User: How does this starting minibinder, 93 residues long, sit on its target, a CHC2-type zinc finger domain-containing protein from Mucilaginibacter?

Target: MSASHSLSPVQADLVRIVSKYVLLEESRRNLKGRCPFHKDQATSLMVSPEKNIFQCFGCGKGGGPVEFVMAIEHKTREEAIQMIAASHA

Starting design: SLARKEADLARAYYLFARIILAARKIPGGISKRGKRLAEALKNILMTYEPSQYAEFKSLMKDFKAEVFDGMSDEQKKQFLADEKEIMALLAAQ

Advisor: It lays two helices against the target's strands and loops. All structures and outcomes here come from computation, not from experiment.

On the binder's first helix, Phe16, Ala17 and Ile20 gather around target Phe57, Tyr13 rests against target Ile53 and Gln55, and Arg24 hydrogen-bonds to target Ser44. On the second, binder Met46 nestles into a largely hydrophobic patch, while Glu39, Asn43 and Thr47 meet the target's polar stretch from Ser27 to Lys32.

User: What does Asn43Tyr do to the binder?

Advisor: It brings a large predicted loss. Asn43 hydrogen-bonds to target Ser27 and Asn30, whereas the tyrosine variant has no reliable placement on the target. The ring is probably too bulky for a site that suits a small amide.

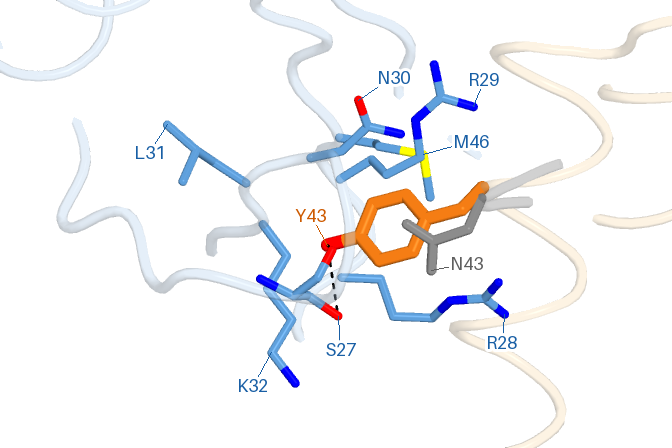
Asn43Tyr, with the old side chain gray, the new one orange, and target residues including Ser27 and Asn30 blue. The close-ups each come from a single predicted structure, whose polar contacts are dashed; the text counts only contacts that most of the models share.

User: And Leu21Met, on the first helix?

Advisor: That variant scores below the start. Leu21 only grazes target Gly58, and methionine packs against it, but binder Asn43 loses a backbone hydrogen bond to target Asn30. Extra nonpolar contact alone seems to offer little at this loop.

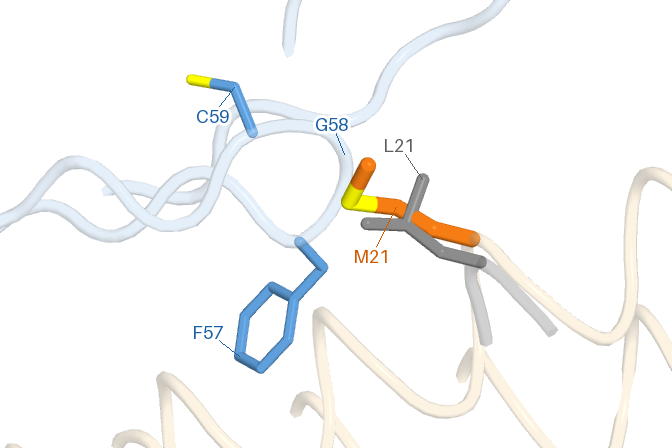
Leu21Met beside target Phe57, Gly58 and Cys59.

User: How does Glu39Ile fare?

Advisor: It is expected to be a much weaker binder. Glu39 forms a salt bridge with target Lys32 and a hydrogen bond with target Ser27. Isoleucine can make neither, which may be why its binding mode is uncertain.

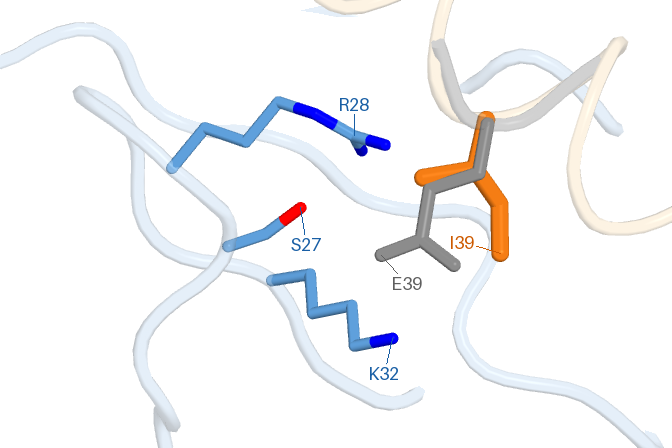
Glu39Ile overlaid on the starting pose, near target Ser27 and Lys32.

User: What about Phe16Pro?

Advisor: It underperforms badly in silico. Phe16 lies against target Phe57, and no trustworthy complex emerges with proline. Both the missing aromatic ring and proline's tendency to disrupt helices could contribute.

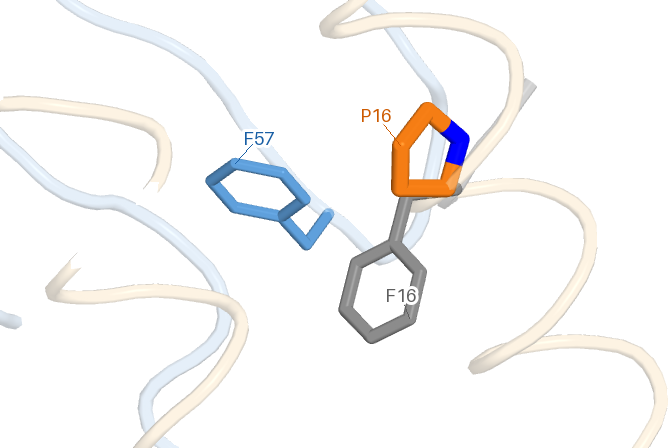
Phe16Pro overlaid on the starting pose, facing target Phe57.

User: What happens with Met46Gly?

Advisor: The design is predicted to bind far worse. The binder's methionine reaches across target Met46, Val47, Ser48, Ile53, Phe54, Gln55 and Phe57. Glycine presumably leaves that patch uncovered and loosens the helix, and the variant cannot be placed with confidence.

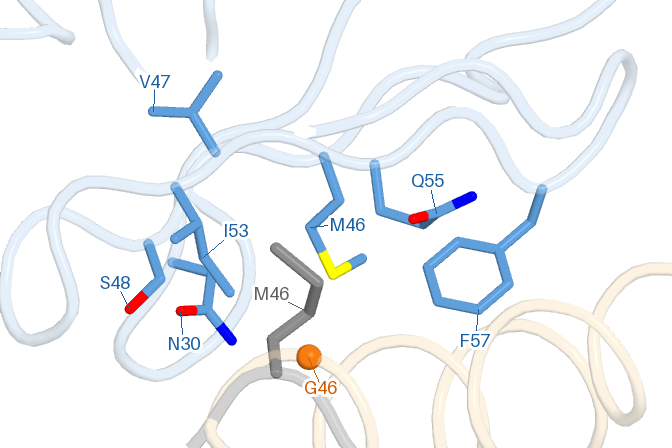
Met46Gly overlaid on the starting pose, with target Met46, Ile53 and Phe57.

User: How about Leu21Arg?

Advisor: This step is a predicted gain, and the variant becomes the current lead. Where leucine hardly reaches target Gly58, arginine packs against it and hydrogen-bonds to its backbone. Since methionine also packs there without benefit, the polar tip is the likely advantage: it can donate hydrogen bonds to a loop's exposed carbonyls.

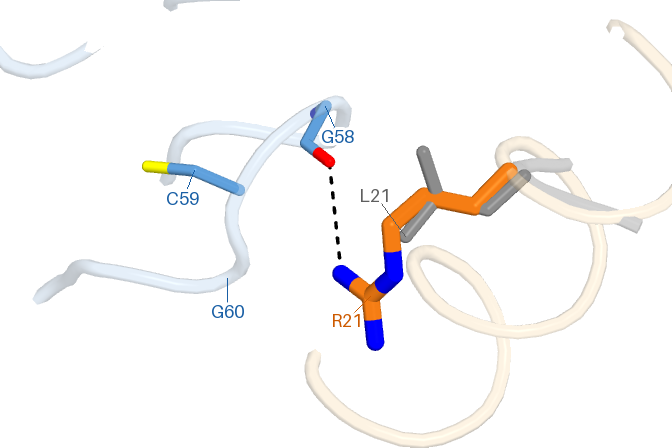
Leu21Arg beside target Gly58, Cys59 and Gly60.

User: With Arg21 kept, what does Glu39Val do?

Advisor: It scores far below the current lead. Like isoleucine, valine cannot reproduce glutamate's bonds to target Ser27 and Lys32, and the complex is again poorly defined. Both results suggest that this site needs the carboxylate, although both replacements are also branched near the backbone, which helices tend to disfavor.

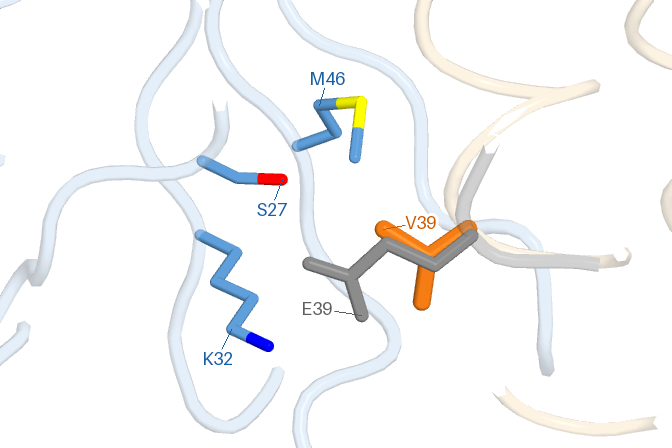
Glu39Val superimposed on the lead's pose, near target Ser27 and Lys32.

User: And Lys42Tyr?

Advisor: A large loss is predicted. Lys42 lies against target Met46 and Phe57, while tyrosine keeps only the Phe57 contact. Binder Phe16 and Ala17 also come away from target Phe57, and binder Tyr13 from target Ile53. The rigid ring may displace the first helix, where a flexible lysine leaves it room.

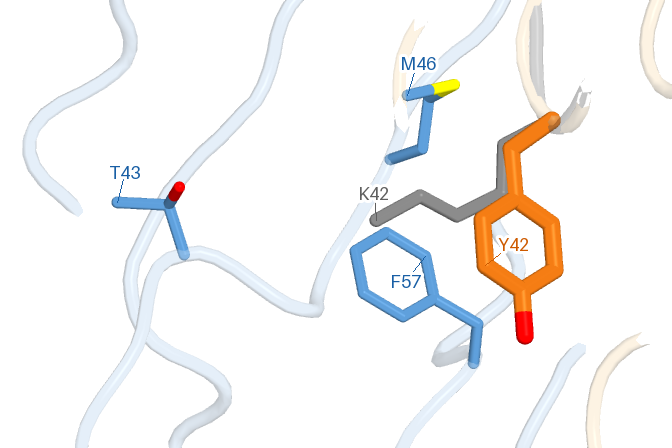
Lys42Tyr with target Thr43, Met46 and Phe57.

User: What comes of Thr47Lys?

Advisor: Predicted binding is much worse. Thr47 rests against target Arg29, but with lysine there is no dependable bound arrangement. A long, positive side chain may be unwelcome so close to that arginine.

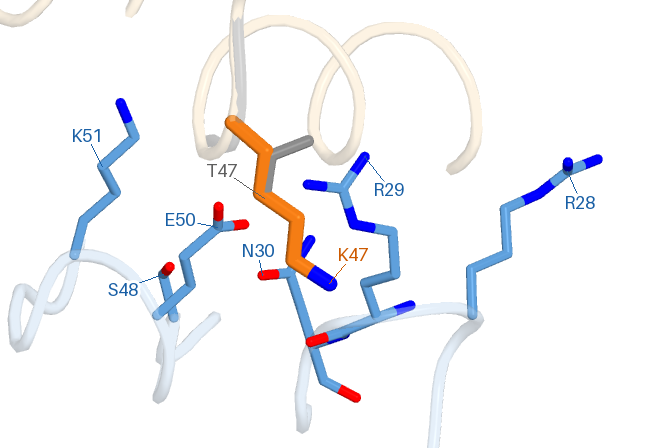
Thr47Lys superimposed on the lead's pose, near target Arg29, Asn30 and Glu50.

User: How does Met46Ile compare?

Advisor: It falls far below the current lead in silico. Methionine's broad contact with the target's strands gives way to an uncertain placement. Being hydrophobic is apparently not enough, and methionine's flexible, unbranched shape probably matters too.

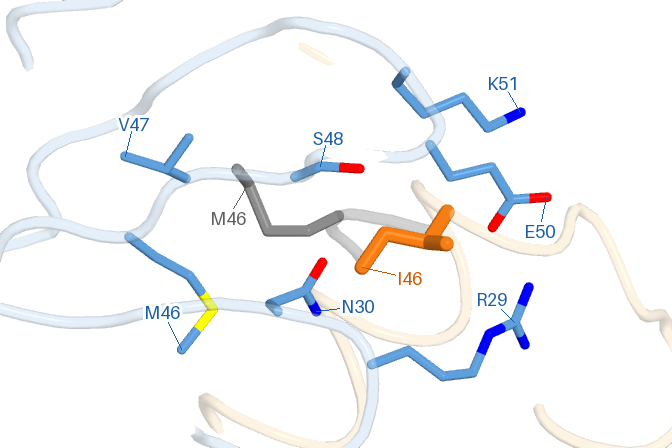
Met46Ile superimposed on the lead's pose, with target Met46, Val47 and Ser48.

User: What does Ala40Asp do?

Advisor: It is expected to be a stronger binder, so Asp40 joins Arg21 in the current lead. Alanine only brushes target Arg28, whereas aspartate forms a salt bridge with it. That charge pairing seems to outweigh the loss of binder Asn43's backbone hydrogen bond to target Asn30.

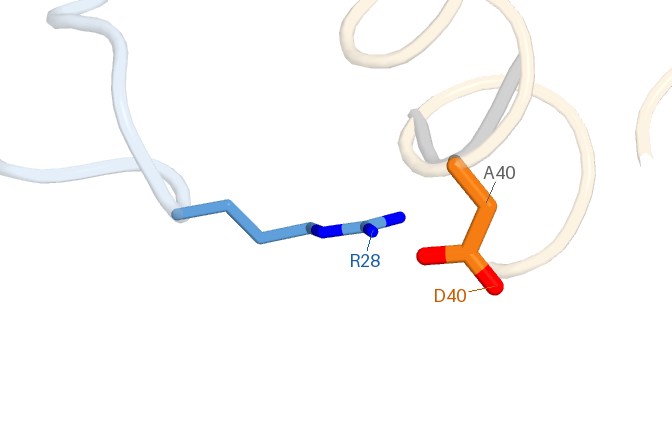
Ala40Asp facing target Arg28.

User: And Asp40Pro at the same position?

Advisor: That change underperforms the current lead in silico. The salt bridge to target Arg28 is replaced by a glancing contact, and proline may also strain the second helix.

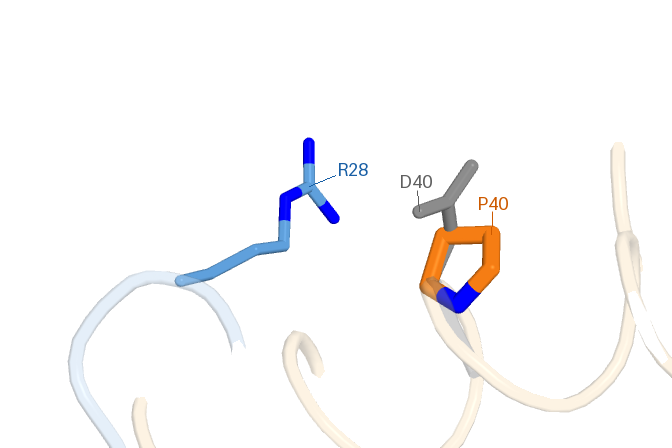
Asp40Pro next to target Arg28.

User: What about Asp40Tyr?

Advisor: Here the predicted loss is large. Tyrosine has no negative charge to pair with target Arg28, and the variant finds no convincing fit. Since uncharged alanine is tolerated here, the ring's bulk probably adds to the cost. Asp40 stays.

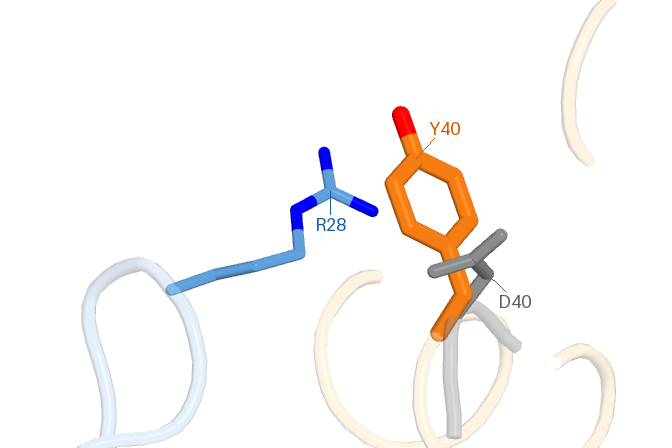
Asp40Tyr superimposed on the lead's pose, by target Arg28.

User: How does Ile44Val turn out?

Advisor: It scores about level with the current lead and is not carried forward. Both side chains merely skim target Arg28, so trimming one carbon seems to matter little.

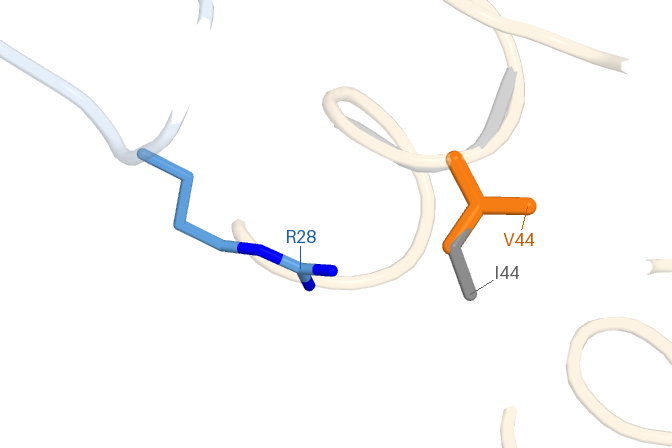
Ile44Val near target Arg28.

User: And Thr47Asn?

Advisor: Predicted binding is essentially unchanged, so the current lead keeps threonine. Asparagine retains the packing against target Arg29 and adds hydrogen bonds to target Asn30, Ser48 and Glu50, while binder Met46 loses a backbone hydrogen bond to target Ser48. The new bonds may do little more than replace that one and others made with water.

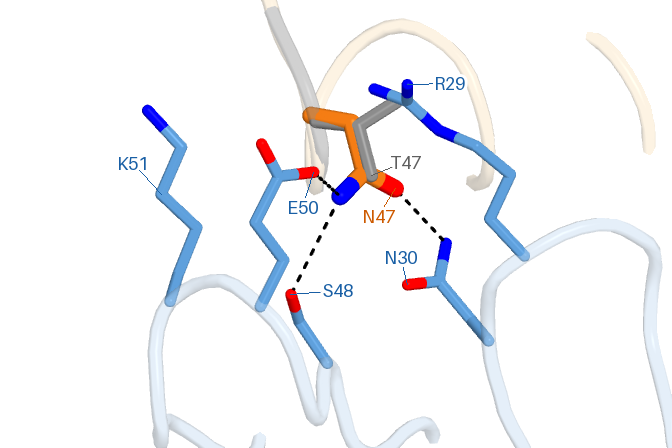
Thr47Asn among target Arg29, Asn30, Ser48 and Glu50.

User: What is the effect of Met46Val?

Advisor: It is expected to be a weaker binder. Valine still touches target Met46, Ser48 and Phe57, but not Ile53, Phe54 or Gln55, and the backbone hydrogen bond to target Ser48 goes. Binder Glu49 gains a salt bridge with target Lys51, apparently too little to offset the shorter reach. The contacts do not explain why valine costs less than isoleucine does in the earlier lead.

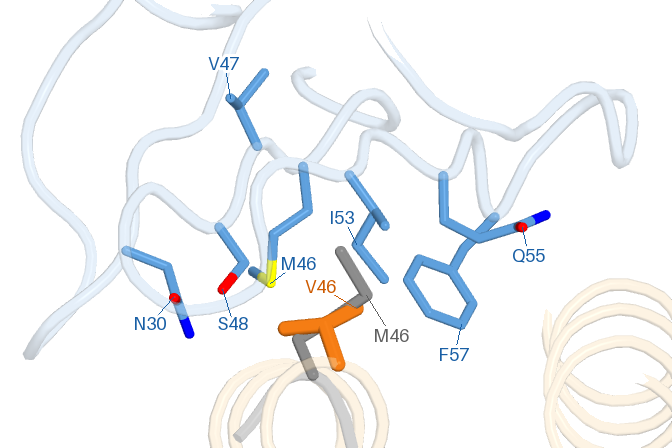
Met46Val with target Met46, Ser48, Ile53 and Phe57.

User: Back on the first helix, what does Tyr13Trp do?

Advisor: It underperforms by a wide margin in silico. Tryptophan keeps tyrosine's contacts with target Ile53 and Gln55 and adds target Phe57, and binder Asp40 gains packing against target Arg28. However, binder Arg21 stops packing against target Gly58, and binder Met46 loses its backbone hydrogen bond to target Ser48. The larger ring may shift how the whole binder sits.

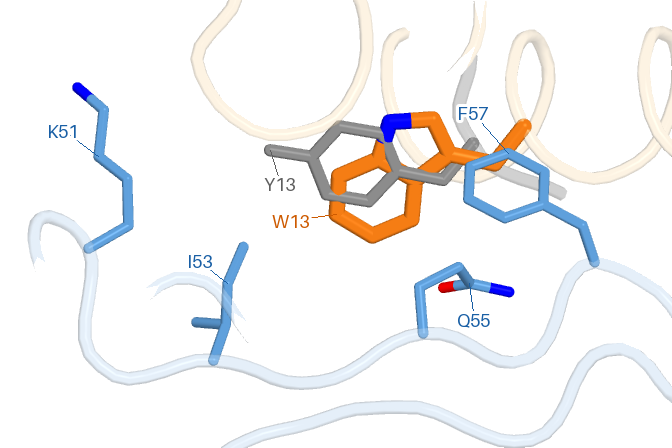
Tyr13Trp against target Ile53, Gln55 and Phe57.

User: And Tyr13Arg?

Advisor: This variant is predicted to bind better and becomes the current lead. Arginine packs against target Ile53 and Gln55, as tyrosine does. Elsewhere, binder Tyr14 now meets target Gly60, and binder Glu49 pairs with target Lys51 while nearing the like-charged target Glu50. Binder Met46 loses its backbone hydrogen bond to target Ser48, and binder Thr47 its packing against target Arg29. A flexible chain may let the helices settle better than a ring does, but these mixed shifts give no clear cause.

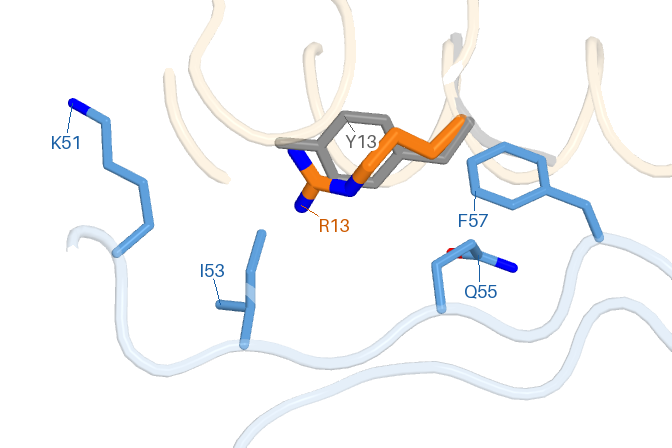
Tyr13Arg with target Lys51, Ile53 and Gln55.

User: Which design ranks highest overall?

Advisor: The one carrying Tyr13Arg, Leu21Arg and Ala40Asp, which is predicted to bind far better than the start.

Final design: SLARKEADLARARYLFARIIRAARKIPGGISKRGKRLAEDLKNILMTYEPSQYAEFKSLMKDFKAEVFDGMSDEQKKQFLADEKEIMALLAAQ

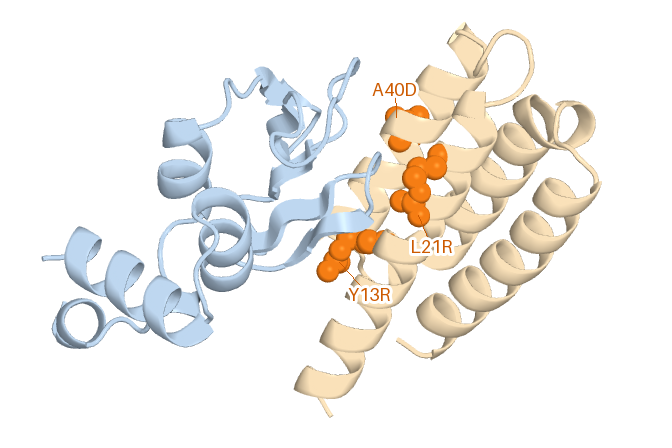
The final complex, with the target pale blue, the binder pale orange, and side chains that differ from the start as orange spheres.

User: What does this target want from a binder?

Advisor: The predictions favor a closely fitted hydrophobic center with polar partners around it. At the center, binder position 46 does best with long, unbranched methionine spanning the target's strands, while binder Phe16, Ala17 and the flexible Lys42 enclose target Phe57.

On the second helix, they favor acidic side chains facing the target's basic ones, with binder Glu39 at target Lys32 and binder Asp40 at target Arg28, plus the compact amide of binder Asn43 for target Ser27 and Asn30. On the first, they favor arginine both at 21, to reach the backbone of the target's Gly58–Cys59 loop, and at 13, to lie along target Ile53 and Gln55. Binder positions 44 and 47 tolerate the modest changes to valine and asparagine, respectively.

The changes to avoid in the binder, by these predictions, are tyrosine at 40, 42 or 43, tryptophan at 13, methionine at 21, proline at 16 or 40, branched hydrophobic residues at 39, lysine at 47, and any shortening or branching of the side chain at 46.